# Editing an antibody Fv against a Terrisporobacter XRE family transcriptional regulator

Target, the XRE family regulator: MENLETVKLMSLLNNIDDESNLDDFISNTLDNSKNIRLCEYFEEVFREKNLSKSTVIKNADLDRTYGYEILRGDKKPSRDKILQLCIGGDFTLAETNKALKIGNCGELYPKIMRDSVIIFGINKNLNILRINELLSSYNVALLGYE

Starting Fv, numbered sequentially along its heavy (H:) and light (L:) chains: VH: QVQLVQSGAEVKKPGSSVKVSCKASGYTSTILVFHWVRQAPGQGLEWMGWIIVDYDVEQYNEKFKGRVTITADKSTSTAYMELSSLRSEDTAVYYCARVPQGILYWGQGTTVTVSS VL: DIQMTQSPSSLSASVGDRVTITCKASQNIEKNLAWYQQKPGKAPKSLISSASTLQSGVPSRFSGSGSGTDFTLTISSLQPEDFATYFCQQLEFLPTTFGQGTKVEIK

The predicted pose of the binder on its target:
């Protein structure tokens, strides 16, 4: 998959000829979009989907208190907790992988058995219960049982 | 009690096809997944593929993807594995398996002998 | 594909002996490993899942350990009914793959 922003940035960098031009490039081109926090990303997507935090936490099969701590940014969730929130929030695969990336976790990879089942479940819009039934059927670890 | 009953032993000529059935019975979860595994005489186990019956979606070990077809009939809770263009090295016991509610069950196995 | 290498390929032991079988994966499979027992002419029987979880109905003399690439099945006191071939299976990567087996013979 080609990243057009990366190609453009590489072209600009190749034309820089001294340090002052590099400083200008950093200031003007690499913009400064701050690192979006995972909790901010979740809130953005929930807003777009018109979902409340309480509904998502329930559908994610998360402890209520811990779910709110994650969504406030007070706790750093494990990969599985990010996945549970994404499934509970009806995230697409692209939205889920972006959440994983923001959370500094590995994206879902289809050659890993457990991940391929989770990808299938996300693409079929299955809930946590149905995804866990599939995971059990492949004799791999369930979501929410860590 | 979950049970998996497979079709009987078969003797086949090289170049022909074989279709093995596996019928599940007993109370289980709502999602029906069958795995297929084979074992050549004196050899280890080899995974062939699986099918998710509820969604009619299958995945194959690439080793067999040109020759294996896995299908199912949800109304009878039966899965089928068909292997075509049989060779002598396809002589094996073919097993189906399921993991309902986290408990792995195996069929009794179906012996397929490929000989001229 | 992930290679699963078992050691030894066969062994002879006496009733009451402690038997150890190892399984080595060609890549990190975390704890996604299962152990099976197979007697001649029979379907395999599940012993252990997730590297160390003993299956229901399996005697407590069986245990599993390991993570990553190195895994061990132990029979603490071998019984006559434990004469069988034992297989490991990795469930981390597609396609799921099995070790070549370890035949345990009673002297």
């Amino acid at each position: 998959m080609e990243n057009l922003e990366t190609v453009k940035l590489m072209s600009l960098l190749n034309n820089i000829d001294d340090e002052s031009n590099l400083d200008d490039f950093i200031s003007n081109t690499l913009d400064n979009s701050k690192n979006i926090r995972l909790c901010e990303y979740f809130e953005e997507v929930f807003r777009e989907k018109n979902l409340s935090k309480s509904t998502v936490i329930k559908n994610a099969d998360l402890d209520r208190t811990y779910g709110y701590e994650i969504l406030r940014g007070d706790k750093k969730p494990s990969r599985d907790k990010i996945l549970q929130l994404c499934i509970g929030g009806d995230f697409t695969l692209a939205e889920t992988n972006k959440a994983l990336k923001i959370g500094n976790c590995g994206e879902l990879y289809p050659k890993i058995m457990r991940d391929s089942v989770i990808i299938f479940g996300i693409n079929k819009n299955l809930n946590i219960l149905r995804i866990n039934e599939l995971l059990s059927s492949y004799n791999v670890a369930l979501l929410g049982y860590e | 009690q979950v049970q998996l009953v497979q079709s009987g032993a078969e003797v086949k000529k090289p170049g022909s096809s074989v279709k093995v059935s596996c019928k599940a019975s007993g109370y289980t979860s709502t999602i029906l997944v069958f795995h297929w595994v084979r074992q050549a005489p004196g050899q280890g186990l080899e995974w062939m593929g699986w099918i998710i019956v509820d969604y009619d979606v299958e995945q194959y070990n690439e080793k067999f993807k040109g020759r294996v077809t896995i299908t199912a009939d949800k109304s009878t809770s039966t899965a089928y594995m068909e292997l075509s263009s049989l060779r002598s090295e396809d002589t094996a016991v073919y097993y189906c398996a399921r993991v309902p509610q986290g408990i792995l069950y195996w069929g009794q196995g179906t012996t397929v002998t490929v000989s001229s | 594909d992930i290679q699963m290498t078992q050691s030894p390929s066969s062994l002879s032991a006496s009733v009451g002996d402690r038997v150890t079988i190892t399984c080595k994966a060609s890549q990190n499979i975390e704890k996604n490993l299962a152990w099976y027992q197979q007697k001649p002419g029979k379907a395999p029987k599940s012993l252990i899942s997730s590297a160390s979880t003993l299956q229901s109905g399996v005697p407590s003399r069986f245990s599993g350990s390991g993570s990553g690439t190195d895994f061990t099945l132990t029979i603490s006191s071998l019984q006559p009914e434990d004469f069988a071939t034992y297989f490991c299976q990795q469930l981390e990567f597609l396609p799921t793959t099995f070790g070549q087996g370890t035949k345990v013979e009673i002297k």

All structures and outcomes here are computed predictions, not experimental measurements.

## The heavy-chain loops and nearby light-chain positions

Mutant 1 changes H:serine 29 to leucine and H:isoleucine 52 to valine. H:Ser29 has no steady contact, while H:Ile52 packs against target residues (always unprefixed) Phe120, Leu134 and Tyr138. The mutant ranks worse than its parent, the best design so far. No reliable binding mode emerges. Valine may underfill this hydrophobic patch, but either edit could be responsible.

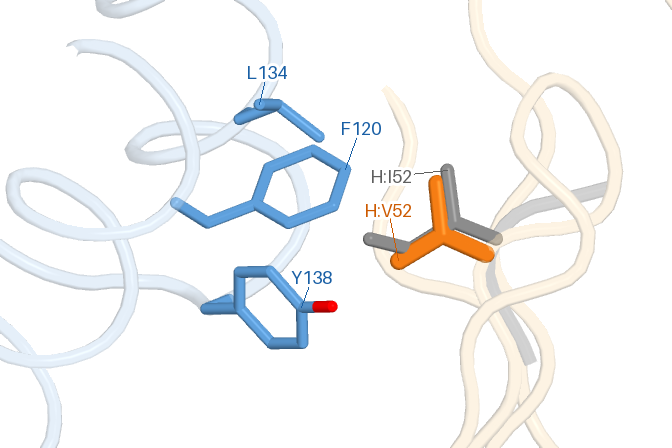
H:isoleucine 52 to valine, with the old side chain gray, the new one orange, and target Phe120, Leu134 and Tyr138 blue. Dashes in these pictures mark polar contacts in a single prediction; the text goes by what most predictions agree on, which may be fewer bonds.

Mutant 2 takes H:glycine 102 to glutamate in CDR-H3, where the glycine backbone hydrogen-bonds to Ser136. It underperforms in silico, and its placement is uncertain. A long, charged side chain may fit poorly so near the target.

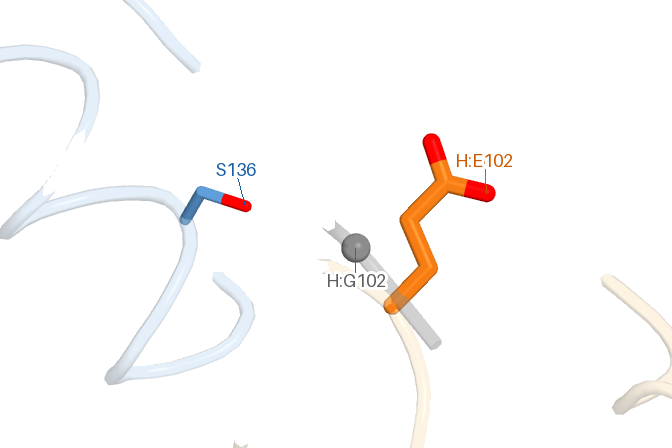
H:glycine 102 to glutamate beside Ser136.

Mutant 3 pairs H:tryptophan 50 to tyrosine with L:glutamate 92 to serine. H:Trp50 rests on Met113 and Tyr138, hydrogen-bonding to the latter, and L:Glu92 shares a backbone hydrogen bond with Met113. This is expected to be a weaker binder, with no dependable docking. Serine can make the same backbone bond, so suspicion leans toward losing the tryptophan's broad ring.

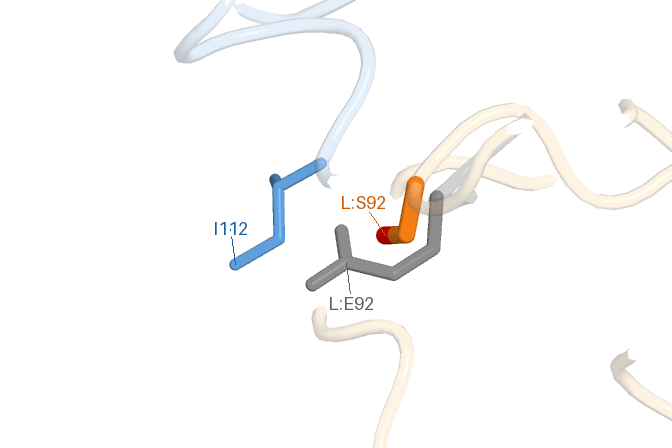
L:glutamate 92 to serine near Ile112.

Mutant 4 combines H:glycine 102 to leucine, at the Ser136 bond, with L:serine 49 to arginine, where the framework grazes Asn139. It ranks worse and finds no convincing orientation. Both edits add bulk, so either might crowd the target.

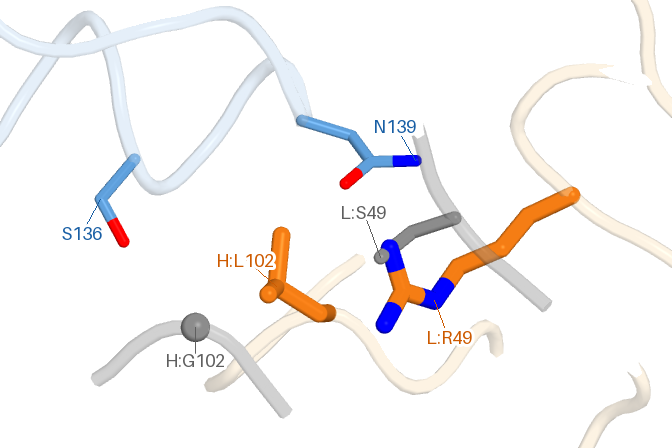
H:glycine 102 to leucine and L:serine 49 to arginine, with Ser136 and Asn139.

Mutant 5 carries H:tryptophan 50 to tyrosine, H:tyrosine 55 to leucine and H:glutamine 101 to serine. Besides the tryptophan's contacts with Met113 and Tyr138, H:Tyr55 covers Phe120 and Leu126, and H:Gln101 brushes Ser136. A weaker binder is expected, and the model cannot place it confidently. Shrinking two CDR-H2 aromatics plausibly costs packing, though no edit is isolated.

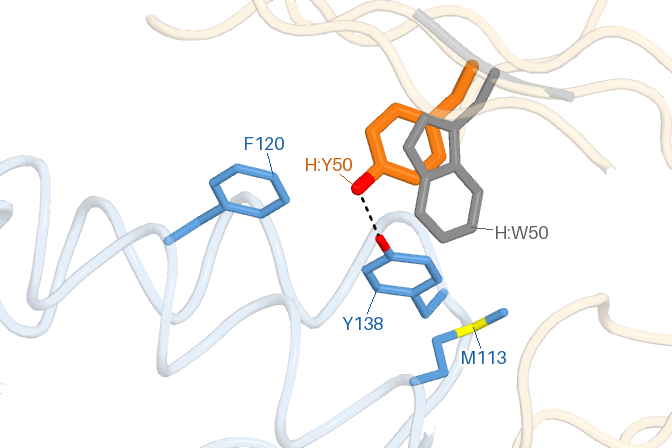
H:tryptophan 50 to tyrosine among Met113, Phe120 and Tyr138.

## CDR-L3, CDR-H3 and their surroundings

Mutant 6 changes L:glutamate 92 to tyrosine, at a residue whose only contact is the backbone bond to Met113. It outperforms the parent in silico by a wide margin and replaces it. The bond persists, and the ring now lies against Ile112. The gain probably comes from covering a hydrophobic side chain that glutamate leaves unused.

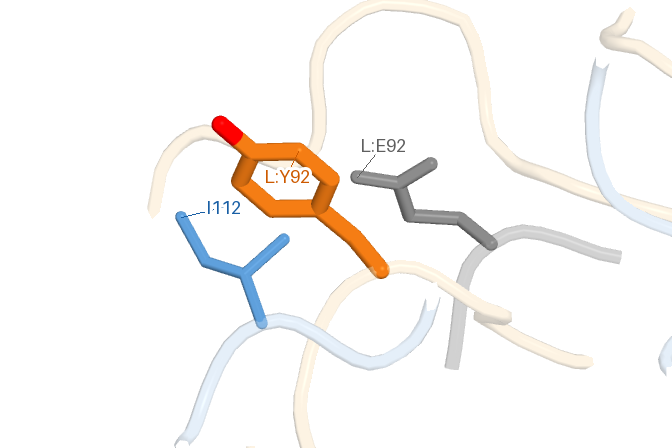
L:glutamate 92 to tyrosine beside Ile112.

Mutant 7 turns H:glycine 102 to proline, again at the backbone bond to Ser136. It ranks worse. The bond disappears, leaving only a slight touch on Asn139. Proline lacks an amide hydrogen and restricts the backbone, which may distort the loop.

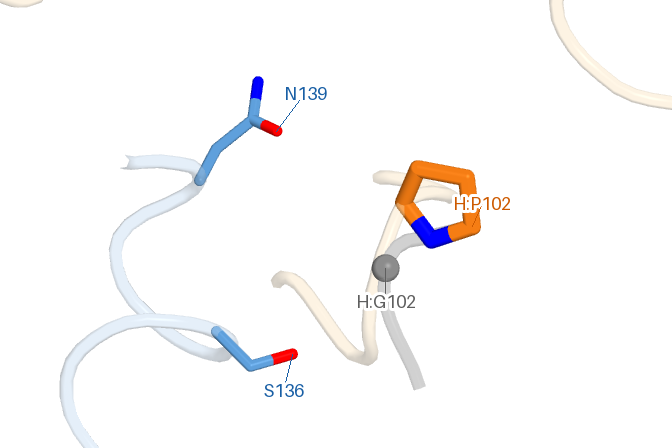
H:glycine 102 to proline, with Ser136 and Asn139.

Mutant 8 makes two CDR-H3 edits, H:proline 100 to isoleucine and H:leucine 104 to asparagine. Neither old residue steadily touches the target. The result is expected to be a stronger binder, and both edits carry forward. H:Ile100 still makes no steady contact, H:Asn104 just reaches Asn139, and H:Gly102 loses its bond to Ser136. These contacts do not explain the gain; a change in loop shape might.

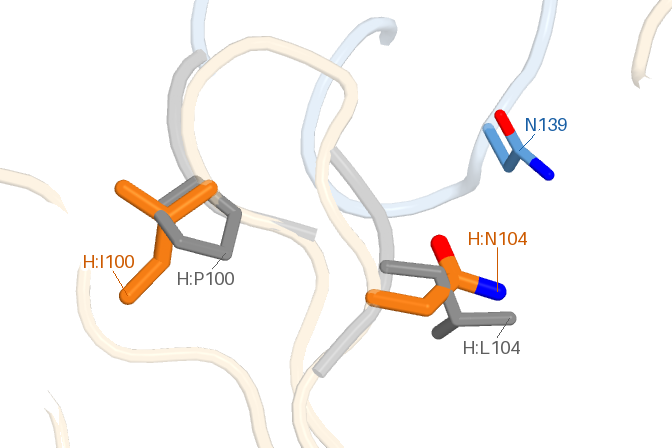
H:leucine 104 to asparagine and H:proline 100 to isoleucine, with Asn139.

Mutant 9 joins H:valine 33 to isoleucine with L:leucine 91 to phenylalanine. The CDR-H1 valine sits against Ser137 and Tyr138, and the leucine against Met113. It ranks far worse. H:Ile33 adds Leu134, L:Phe91 trades Met113 for Asn139, and H:Val99 gains a backbone hydrogen bond to Ser137. Despite these new contacts, the larger side chains may push a snug interface out of register.

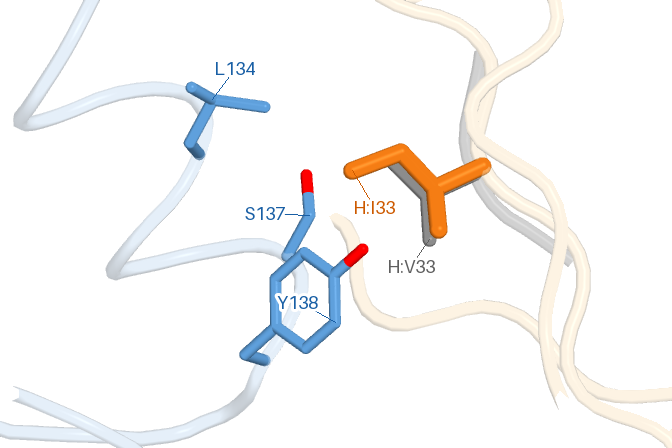
H:valine 33 to isoleucine against Leu134, Ser137 and Tyr138.

## The light-chain loops and adjoining heavy-chain sites

Mutant 10 introduces H:glutamate 58 to proline, L:asparagine 32 to tyrosine and L:phenylalanine 93 to tryptophan. Of the old residues, only L:Phe93 has a steady partner, Ile112. The mutant outperforms in silico and becomes the parent. L:Tyr32 in CDR-L1 reaches Val140 and Ala141, L:Trp93 spans Tyr109 and Ile112, and H:Pro58 makes no steady contact. Wider aromatic coverage of two target loops is the likely reason, though the credit cannot be divided.

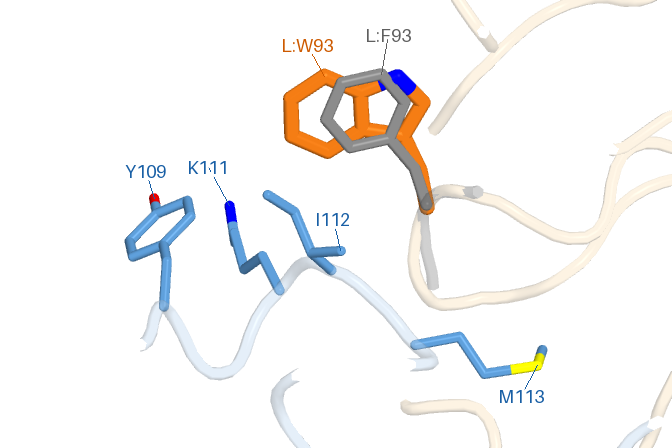
L:phenylalanine 93 to tryptophan, with Tyr109, Lys111, Ile112 and Met113.

Mutant 11 changes H:valine 57 to asparagine and H:valine 99 to lysine. The first valine contacts Phe120, the second Ser137 and Asn139. It underperforms in silico. Both replacements keep the same partners, so the contacts offer no explanation. Partly burying a polar amide or a charge may carry a cost.

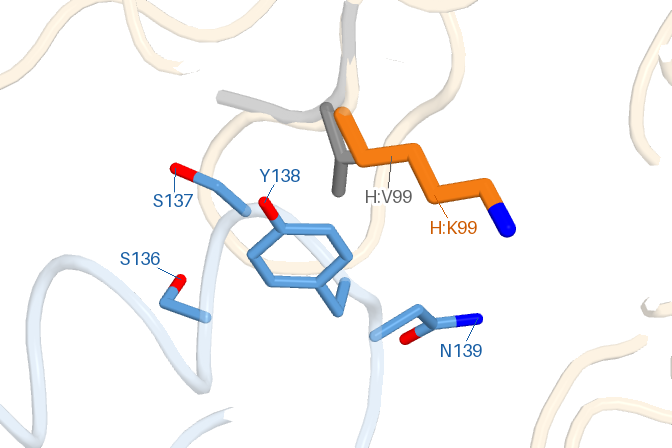
H:valine 99 to lysine beside Ser136, Ser137, Tyr138 and Asn139.

Mutant 12 takes L:tyrosine 32 to asparagine and L:tyrosine 92 to aspartate. The first ring covers Val140 and Ala141; the second covers Ile112 while its backbone bonds to Met113. This is expected to be a much weaker binder. The backbone bond survives, but both rings' packing vanishes. L:Leu91 takes over from L:Thr96 on Met113, and H:Ile52 regains Tyr138. Together with mutant 6, this suggests that position 92 needs ring packing as well as its backbone bond.

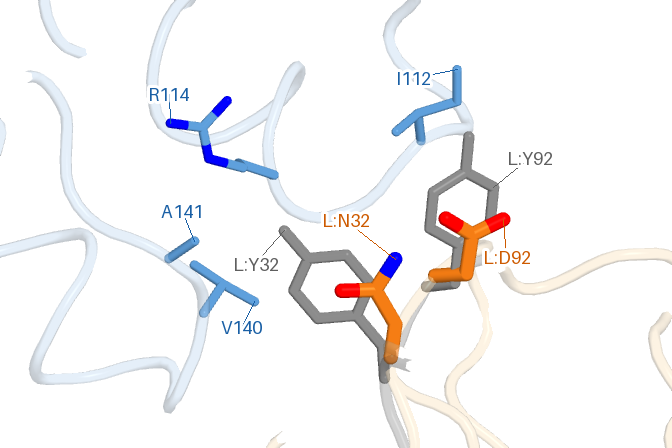
L:tyrosine 92 to aspartate and L:tyrosine 32 to asparagine, with Ile112, Arg114, Val140 and Ala141.

## Loops facing the target's helices and the Lys111 stretch

Mutant 13 changes H:isoleucine 31 to phenylalanine and H:isoleucine 52 to tyrosine. H:Ile31 lies along Arg130, Glu133 and Leu134, and H:Ile52 meets Phe120 and Leu134. The pair ranks worse. H:Tyr52 adds packing and a hydrogen bond with Tyr138, but H:Phe31 keeps only Leu134. Flat rings may fit these helical surfaces less well than branched side chains.

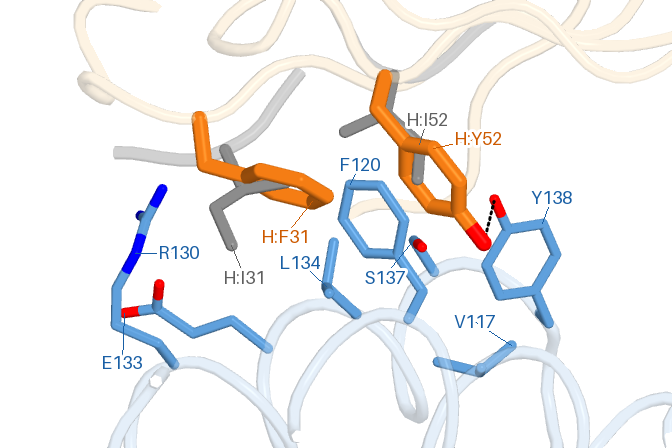
H:isoleucine 52 to tyrosine and H:isoleucine 31 to phenylalanine, with Phe120, Arg130, Glu133, Leu134 and Tyr138.

Mutant 14 combines H:threonine 30 to tyrosine, L:tyrosine 92 to phenylalanine and L:leucine 94 to tyrosine. H:Thr30 skims Arg130 and Glu133, and L:Tyr92 holds Ile112 and Met113. L:Leu94 touches Lys111 and Met113, with a backbone bond to Lys111. It underperforms in silico. Both light-chain positions keep their contacts, H:Tyr30 leans on Glu133, and H:Ile52 picks up Tyr138. Nothing here clearly accounts for the decline.

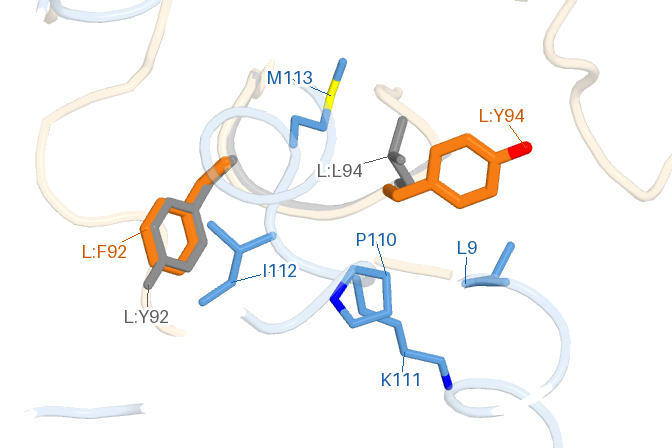
L:leucine 94 to tyrosine and L:tyrosine 92 to phenylalanine by Lys111, Ile112 and Met113, with the old binder overlaid on the new pose.

Mutant 15 changes H:glycine 102 to asparagine, where the glycine now only grazes Asn139. It ranks about level with the parent, which stays. The asparagine lightly touches Ser136 and Asn139. With the backbone bond already gone, a modest polar side chain seems tolerable but adds little.

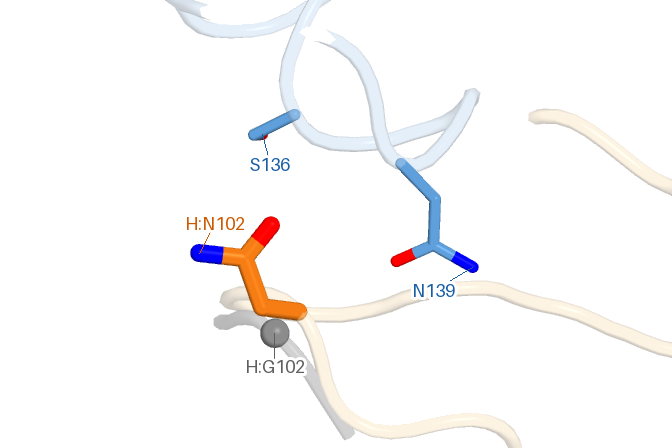
H:glycine 102 to asparagine near Ser136 and Asn139, with the old binder overlaid on the new pose.

## The complex and the target's preferences

Mutant 10 is the best design, ranking far better than the start with a confidently predicted interface. It accumulates H:Pro58, H:Ile100, H:Asn104, L:Tyr32, L:Tyr92 and L:Trp93.

Its sequence: VH: QVQLVQSGAEVKKPGSSVKVSCKASGYTSTILVFHWVRQAPGQGLEWMGWIIVDYDVPQYNEKFKGRVTITADKSTSTAYMELSSLRSEDTAVYYCARVIQGINYWGQGTTVTVSS VL: DIQMTQSPSSLSASVGDRVTITCKASQNIEKYLAWYQQKPGKAPKSLISSASTLQSGVPSRFSGSGSGTDFTLTISSLQPEDFATYFCQQLYWLPTTFGQGTKVEIK

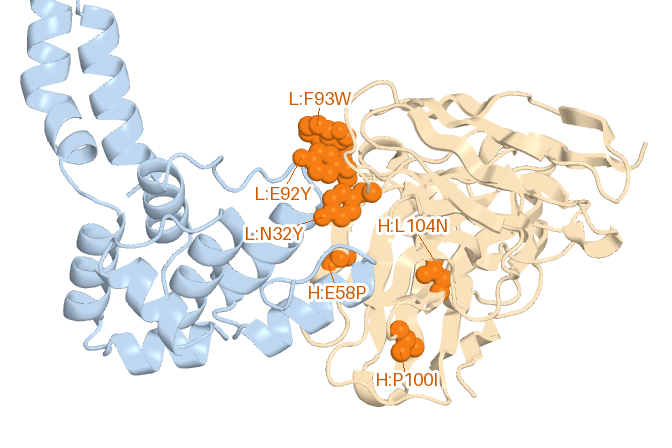
The final complex, with the target pale blue, the binder pale orange and side chains that differ from the start as orange spheres.

The predictions favor light-chain aromatics over the target's hydrophobic loop residues. The clearest case is L:Tyr92 on Ile112, with L:Trp93 on Tyr109 and Ile112 and L:Tyr32 on Val140 and Ala141 supported jointly. Backbone bonds from L:Tyr92 to Met113 and L:Leu94 to Lys111 anchor CDR-L3.

On the heavy chain, they favor keeping the large rings of H:Trp50 on Met113 and Tyr138 and H:Tyr55 on Phe120 and Leu126, with H:His35 hydrogen-bonding to the Ser137 backbone. Branched aliphatic residues at H:31, H:33, H:52, H:57 and H:99 suit the surface around Phe120, Leu134, Ser137 and Tyr138.

They disfavor acidic residues at L:92, and glutamate or proline at H:102 while it bonds to Ser136. On evidence from combined edits only, they also disfavor shrinking the CDR-H2 aromatics, enlarging H:31, H:33, H:52 or L:91, and making H:57 or H:99 polar.